# Reshaping a minibinder for archaemetzincin

The target is archaemetzincin from Nitrososphaerota.

Target sequence: MELLVISEVHDAELLDRVAEVISEIFGIKVRYSFVDTVVESVDYDISRGQYDAARVVERVRRGFVVKDLVLLVTDKDLYVDGLNFVFGYAPYPVGIISTHRLNPGFYGQPFDPSVFLKRVLTEAVHEVGHLVGLKHCRNPSCVMYFSNSILDTDRKGIYPCGRCVSMAREGVRRLSSSCL

Starting binder: QTAAEVKAEYEDFIEKNPIAVLDFLRNMAGRLVEMRRLFEEGNIDALNEYEVEGFTEEDYEDIREAFLEFARKALAKLSGEDAELVKEAIAKGE

Predicted starting complex, target first:
Amino acid sequence: MELLVISEVHDAELLDRVAEVISEIFGIKVRYSFVDTVVESVDYDISRGQYDAARVVERVRRGFVVKDLVLLVTDKDLYVDGLNFVFGYAPYPVGIISTHRLNPGFYGQPFDPSVFLKRVLTEAVHEVGHLVGLKHCRNPSCVMYFSNSILDTDRKGIYPCGRCVSMAREGVRRLSSSCL
Amino acid sequence: QTAAEVKAEYEDFIEKNPIAVLDFLRNMAGRLVEMRRLFEEGNIDALNEYEVEGFTEEDYEDIREAFLEFARKALAKLSGEDAELVKEAIAKGE
């Protein structure tokens, strides 16, 4: 089975790194495509100034076969019910991440390509972890730790802890067997 | 990185990035509301998925106490609209 990354963020260098790191960590084949639009005006909540991640994911889920995992990439600000915002949201088999609050500029800081890249990798790995069956982890240095703010994202880093790595590889094997 | 270095980095980041402080407080408040709702419904499977496997009421109370302590310290440093948003977050955790 494979992961397809579908991005309205047209940054091939970024997505090359996302694909490389996800393939390394999870042992799955990753490919990506660019599209004009992932998030649509119908997803917008005017009172929040944000887009409903669950609506986007559900719309895309309807079009995909179970054997393929999908990660959507947007630069629009996302929410789910009950939270002020999310960096991503990943109900199997389709997830989404947003670079909106991963950009140092959102926090009034100069753009830093290495900080931005690390943040995008962290969030992408976190959501793919959910897609292969991982839940949140209590270890604040594990990528599967829940980020309430960008500080949590920056602190936890891009790698799952040893327990989560083992569970992720088992999850990948389980999903691959279902596709056969 | 040592625990002291991590704490100093976190405190420095929050001092320079009030948006990140508000993001943290408001999201944690929303999570506390959802945890409480799921406990009240007795939906342990949903709670474990929302938080972590084996999540307990003691875990909830520990998180809630830490949140309230931090939120009250942040409120003491804020004014205007930001302070009102933190007051709302505190109320959700109480």
């Amino acid at each position: 089975m494979e992961l397809l990354v579908i991005s309205e963020v047209h940054d091939a260098e970024l997505l090359d790194r996302v694909a490389e790191v996800i393939s390394e960590i999870f042992g799955i084949k990753v490919r990506y495509s660019f599209v004009d639009t992932v998030v649509e005006s119908v997803d917008y909540d005017i009172s929040r100034g944000q887009y409903d991640a669950a609506r986007v994911v559900e719309r895309v889920r309807r079009g995909f076969v179970v054997k393929d995992l999908v990660l959507l990439v947007t630069d629009k600000d996302l929410y789910v019910d009950g939270l002020n915002f999310v960096f991503g949201y990943a109900p199997y088999p389709v997830g989404i991440i947003s670079t909106h609050r991963l950009n140092p500029g959102f926090y009034g800081q100069p753009f830093d390509p290495s900080v931005f890249l690390k943040r995008v990798l962290t969030e992408a790995v976190h959501e793919v972890g959910h897609l292969v069956g991982l839940k949140h982890c209590r270890n604040p240095s594990c990528v599967m730790y829940f980020s309430n703010s960008i500080l949590d994202t920056d602190r936890k880093g891009i790698y799952p802890c040893g327990r989560c790595v083992s569970m992720a590889r088992e999850g990948v094997r389980r999903l691959s067997s279902s596709c056969l | 990185q040592t625990a002291a270095e991590v704490k100093a980095e976190y405190e420095d980041f929050i001092e320079k990035n009030p948006i990140a402080v508000l993001d943290f407080l408001r999201n944690m408040a929303g999570r506390l509301v959802e945890m409480r709702r799921l406990f009240e419904e007795g939906n342990i499977d949903a709670l474990n998925e929302y938080e972590v496997e084996g999540f307990t009421e003691e875990d909830y109370e520990d998180i809630r106490e830490a949140f309230l302590e931090f939120a009250r310290k942040a409120l003491a440093k804020l004014s205007g609209e930001d302070a009102e948003l933190v007051k709302e977050a505190i109320a959700k955790g109480e």

All structures and outcomes here were predicted by computer, and none has been tested experimentally.

## 1. Y10H, F24A and V52I

The interaction made by the Y10H, F24A, V52I variant was predicted to lose strength against the starting design. In the binder's first helix, Y10 had rested on target L151, while histidine found no lasting partner. In the second helix, alanine hardly reached target N148 and S149, which F24 had covered. Loop residue V52 had lain against target H136, C137 and R138, but isoleucine kept only R138. Packing thinned at all three sites, so any could have contributed.

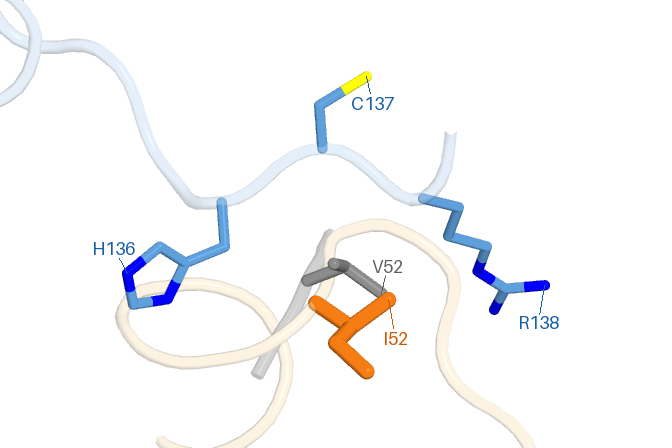
V52I beside target H136, C137 and R138, with the old side chain in gray, the new one in orange and target residues in blue. Dashes in these pictures mark polar contacts in a single prediction; the text follows the consensus of the predictions, so the two can differ.

## 2. R31K and Y50E

The R31K, Y50E variant was predicted to bind the target far worse. R31, in the second helix, had packed against target F146 and N148 and hydrogen-bonded to N148. Lysine kept the charge but lost that bond, settling against L83 and F146. In the third helix, Y50E gave up a backbone hydrogen bond to target H136, and the binder shifted. Either change could have unsettled the fit.

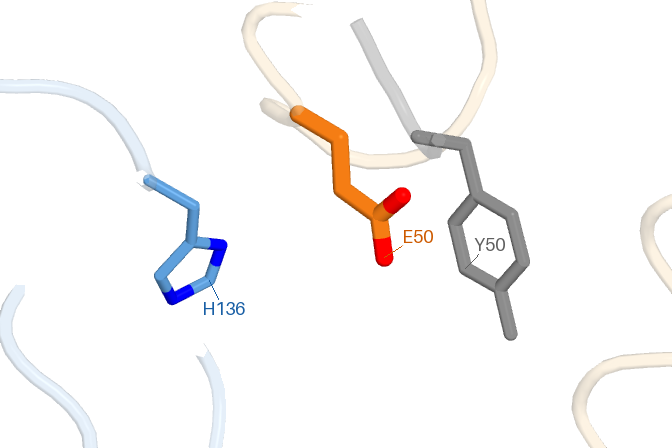
Y50E near target H136, with the old binder overlaid on the new pose.

## 3. N17L, I19P and E49A

Under N17L, I19P and E49A, the modelled interface became much weaker. No reliable bound arrangement emerged, leaving only the old contacts as evidence. Binder N17 and E49 had merely grazed the target, whereas I19, early in the second helix, had packed against target F106 and Y107. Losing that hydrophobic fit to proline is a plausible cause, though this variant did not isolate it.

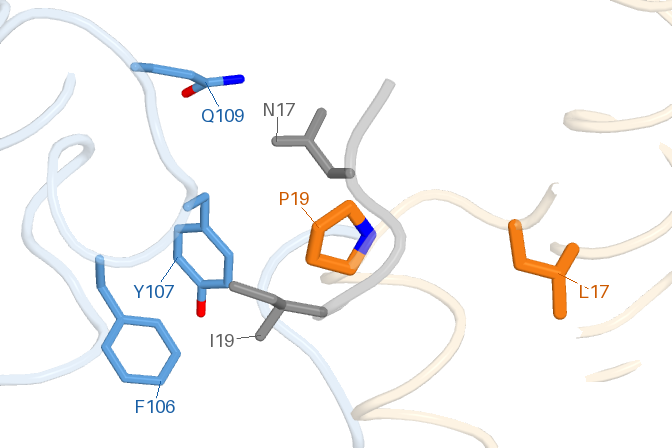
I19P and N17L with target F106, Y107 and Q109.

## 4. A46G

A46G: a worse binder, by prediction. Neither alanine nor glycine at this third-helix position held a contact with the target. Elsewhere, binder R31 stopped packing on target N148. Glycine can loosen a helix, but the contacts offered no direct explanation.

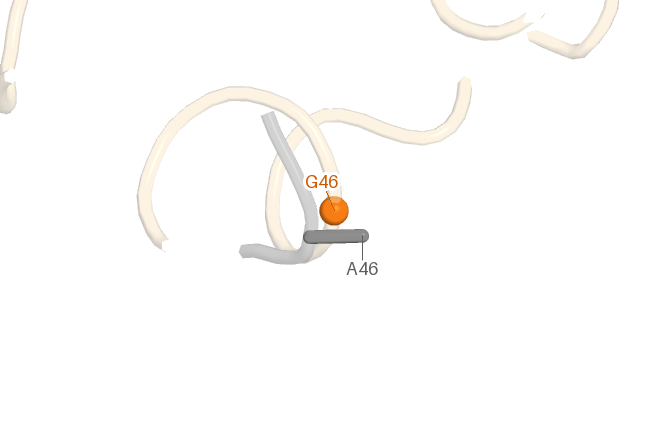
A46G, with no target residue near enough to draw.

## 5. N27M, N48Y and E51T

The interaction made by the N27M, N48Y, E51T variant was computed to lose strength. N27, in the second helix, had hydrogen-bonded to the backbone of target N84 and F85. Methionine preserved the packing but had no amide to make those bonds, a likely cost against an exposed loop backbone. Binder R26 also lost its hydrogen bond to N84. Position 48 stayed marginal, and T51 retained the backbone bond to target H136.

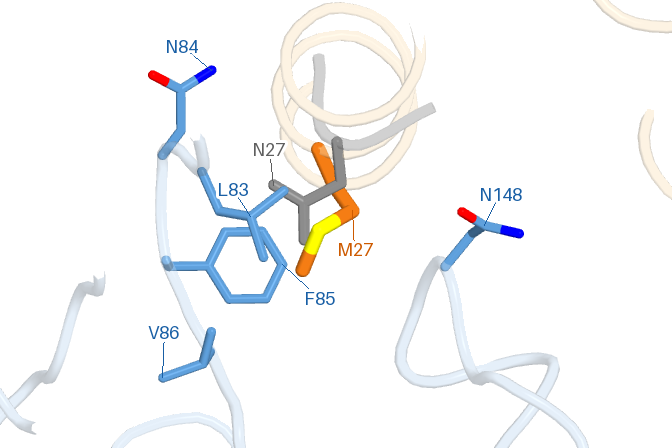
N27M with target L83, N84, F85, V86 and N148.

## 6. F24M

The F24M variant was expected to bind the target worse. Methionine still lay against target N148 and S149, yet binder I19 came away from target F106 and Y107, and R31 no longer packed on N148. New contacts with target N84 did not compensate. Together with the earlier alanine variant, this suggested that a rigid ring at 24 helps seat the second helix.

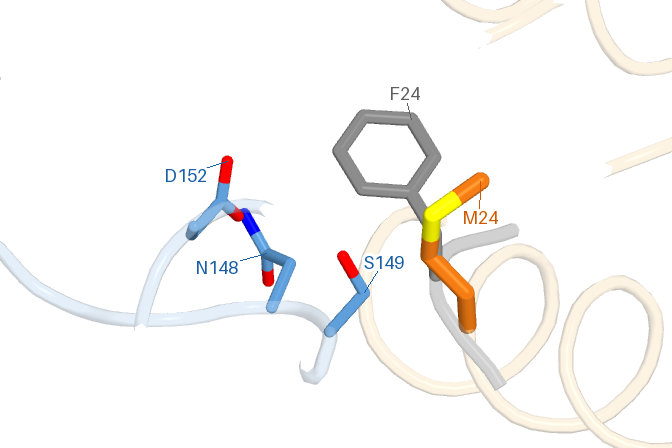
F24M with target N148, S149 and D152.

## 7. M28Q, G30S and Y50F

Under M28Q, G30S and Y50F, the predicted interface became stronger. M28, in the second helix, had scarcely reached target N148. Glutamine packed against F146 and N148 and hydrogen-bonded to both N148 and the S147 backbone, a natural match for this polar loop. S30, like the glycine before it, only brushed target G82 and L83. F50 traded the backbone bond to target H136 for packing on L83.

The binder also shifted, bringing its F13 and F24 onto target Y107 as I19 left. Credit could not be divided among the changes, and all three were carried forward in the best design so far.

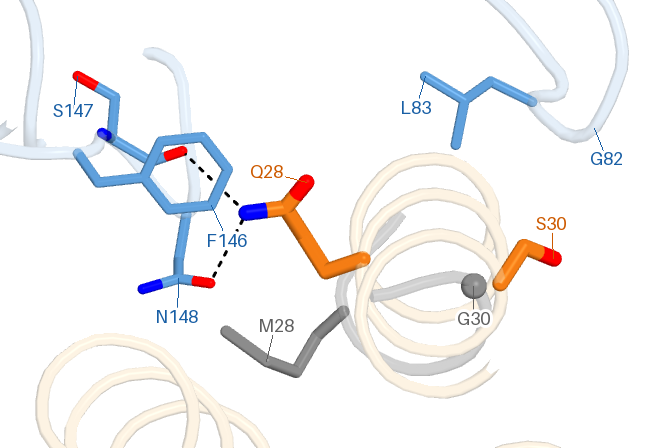
M28Q and G30S with target G82, L83, F146, S147 and N148.

## 8. V6N and R31V

V6N with R31V: a far worse predicted binder. No dependable complex was found. V6, in the first helix, had packed against target R155, and R31 had stretched along target L83 and F146. Asparagine made the first site polar, while valine shortened the second and is less suited to a helix. Both were plausible liabilities.

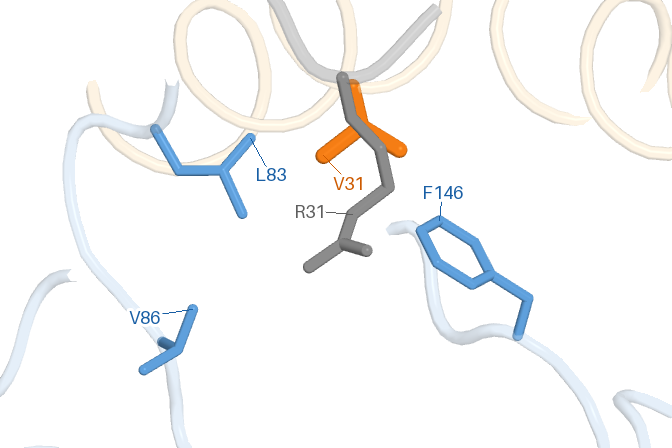
R31V with target L83, V86 and F146.

## 9. Q28L and E49A

The interaction made by the Q28L, E49A variant was predicted to lose strength against the best design so far. Leucine still packed on target F146 and N148 but could not reproduce glutamine's hydrogen bonds. In the third helix, E49A removed a hydrogen bond to target Y89. Binder E51 also ended up near the like-charged target E127, and D59 lost a salt bridge to target K135. The result fit a need for polar partners without showing which mattered most.

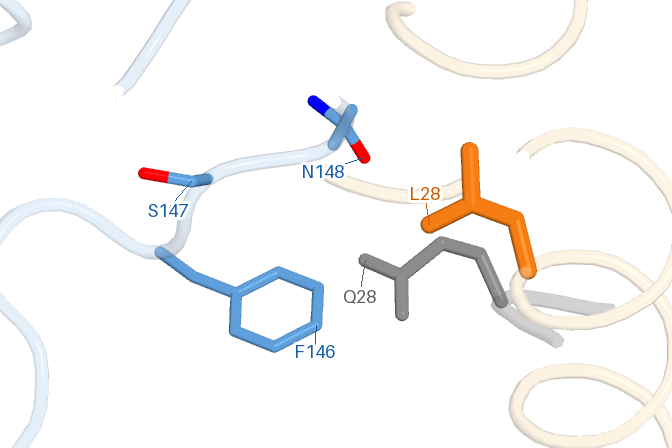
Q28L with target F146, S147 and N148.

## 10. F70L

The F70L variant was computed to bind the target worse. From the fourth helix, F70 had reached target N148 and S149, but the smaller leucine made no consistent contact. The binder moved, Q28 lost its packing on target F146 and N148, and F24 left target Y107. The ring may have been supporting the second helix as well as touching the target.

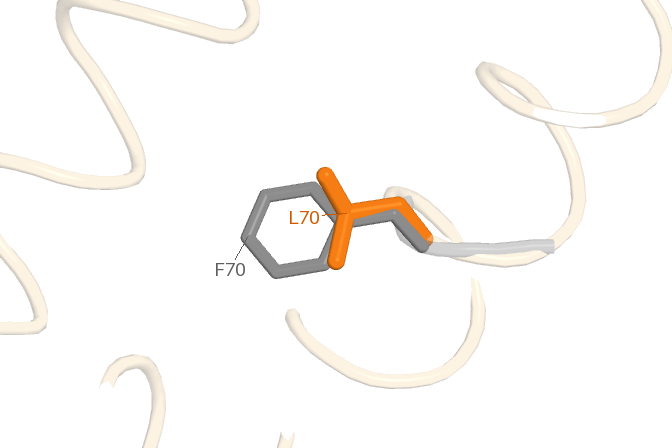
F70L, with the old binder overlaid on the new pose and no target residue near enough to draw.

## 11. N17D

Under N17D, the modelled interface became stronger. In the loop before the second helix, asparagine had only skimmed target Y107. Aspartate formed a hydrogen bond to target Q109, whose amide is a good donor for a carboxylate. The binder repositioned too: I19 returned to target F106 and Y107, and Y10 gained packing on target D152, while F13 and F24 gave up some contacts. The benefit probably came from both the bond and the new seating. N17D joined the best design so far.

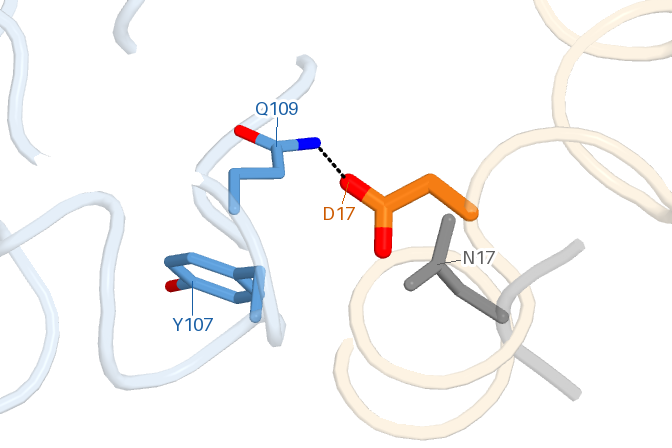
N17D with target Y107 and Q109.

## 12. Y10A, D23Q and E49K

Y10A, D23Q and E49K: a much worse binder, as modelled. The prediction produced no trustworthy placement on the target. Binder Y10 had packed against target L151, D152 and R155, with hydrogen bonds to the first two. D23 had formed a salt bridge with target R101, and E49 another with target K135. Removing the ring, neutralizing one acid and reversing the other's charge could each have hurt.

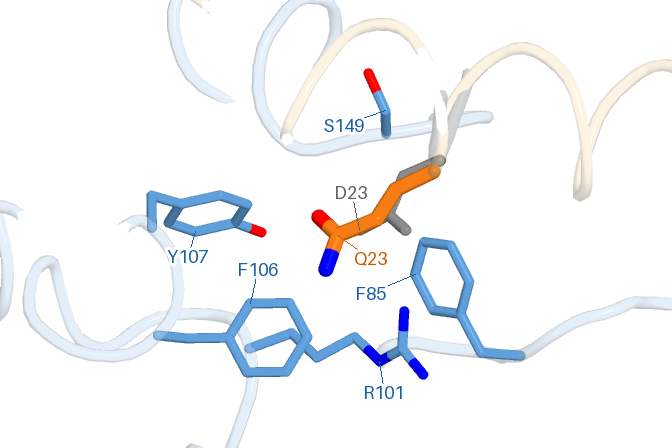
D23Q with target F85, R101, F106, Y107 and S149, the variant overlaid on the earlier design's pose.

## 13. I19L

The interaction made by the I19L variant was predicted to lose a great deal of strength. Leucine still packed against target F106 and Y107, but contacts loosened farther along the helix. Binder A20 lost its backbone hydrogen bond to target S149, F24 left target D152, and N27 lost its bond to the target's F85 backbone. The two side chains differ only in branching, which suggested that shape here sets how the helix lies.

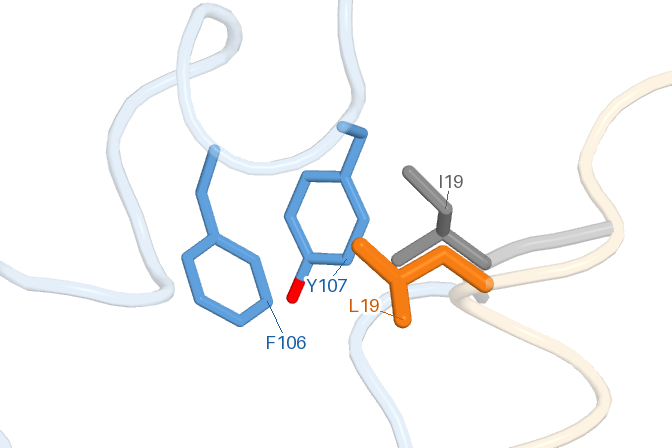
I19L with target F106 and Y107.

## 14. A20I and E51T

The A20I, E51T variant was expected to bind the target worse. A20 had fitted against target Y107 and L151, its backbone hydrogen-bonded to S149. Isoleucine packed on Y107 and I150 instead and lost that bond, while binder F24 and Q28 also shed contacts. The extra bulk may have propped the helix away. T51 again kept its backbone bond to target H136, although a cost from that change could not be excluded.

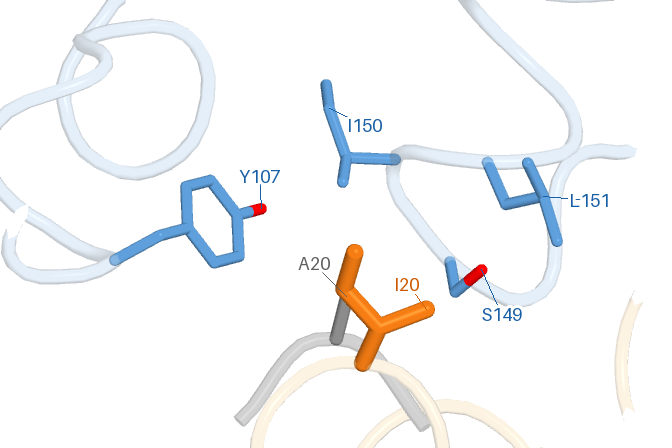
A20I with target Y107, S149, I150 and L151.

## 15. E9W and I19W

Under E9W and I19W, the computed interface became far weaker. In the first helix, E9W replaced a salt bridge to target R155 with packing alone. W19 touched target Y107 but not F106, and neighboring A20 lost its packing on Y107 and its bond to S149. This echoed the leucine variant, though the missing salt bridge may have shared the blame.

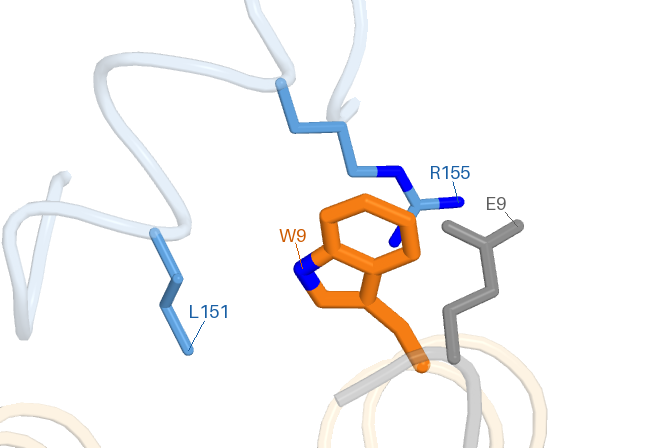
E9W with target L151 and R155.

## 16. K7Y and A46G

K7Y with A46G: a better binder, by prediction. K7, in the first helix, had just brushed target Y145, and tyrosine made no stable contact. Position 46 remained out of contact, so the interface did not explain the gain. A46G alone had been unfavorable in the starting design, but the background now differed, so K7Y could not simply take the credit. Both changes were kept.

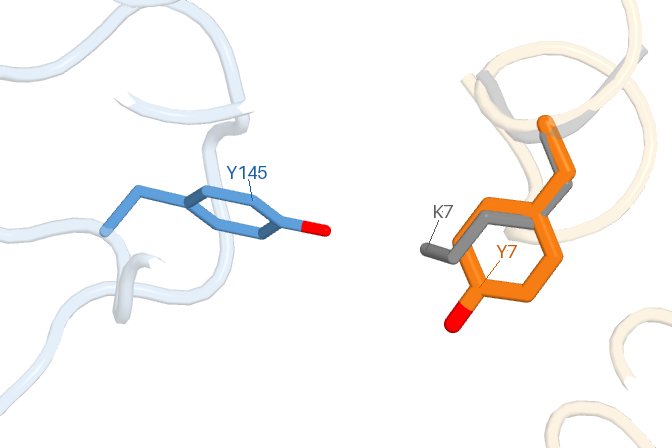
K7Y near target Y145.

## The final design and what the target wants

That last variant was the best overall, predicted to bind far better than the start and with a confidently modelled interface. It carried K7Y, N17D, M28Q, G30S, A46G and Y50F.

Final binder: QTAAEVYAEYEDFIEKDPIAVLDFLRNQASRLVEMRRLFEEGNIDGLNEFEVEGFTEEDYEDIREAFLEFARKALAKLSGEDAELVKEAIAKGE

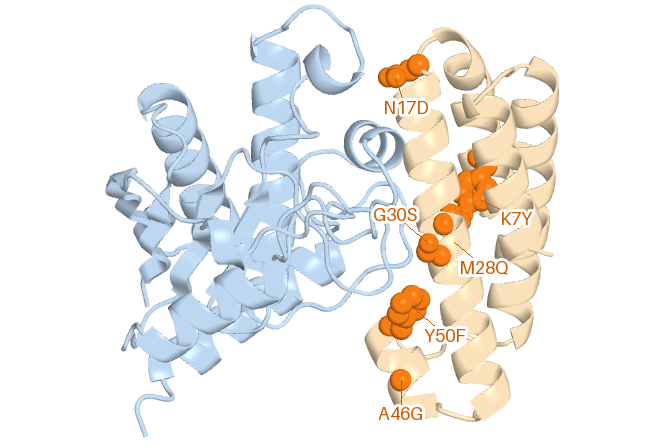
The final complex, with the target in pale blue, the binder in pale orange and side chains that differ from the start as orange spheres.

The predictions favored a closely seated second helix. That meant isoleucine at binder position 19 against target F106 and Y107, a small alanine at 20, and phenylalanine at 24 against target N148 and D152. Amides at 27 and 28 supplied hydrogen bonds to the target's loops around N84, F85 and N148, while the long R31 lay along target L83 and F146. Just before this helix, aspartate at 17 bonded to target Q109, the only improvement traced to a single change.

Around that center, the favored design placed V6 against target R155 and Y10 against target L151 and D152. Acids met the target's positive charges: binder E9 with R155, D23 with R101, E49 and E53 with K135, and D59 with R138. Binder V52 packed along target H136 to R138. Evidence for these outer positions came from combined changes or from contacts alone.

The predictions argued against reshaping I19, even to leucine, and against giving up the rings at 24 and 70. Less directly, they discouraged bulk at 20, shrinking 10 or 31, replacing the amides at 27 and 28 with hydrophobic side chains, and removing the acids that face the target's arginines and lysine.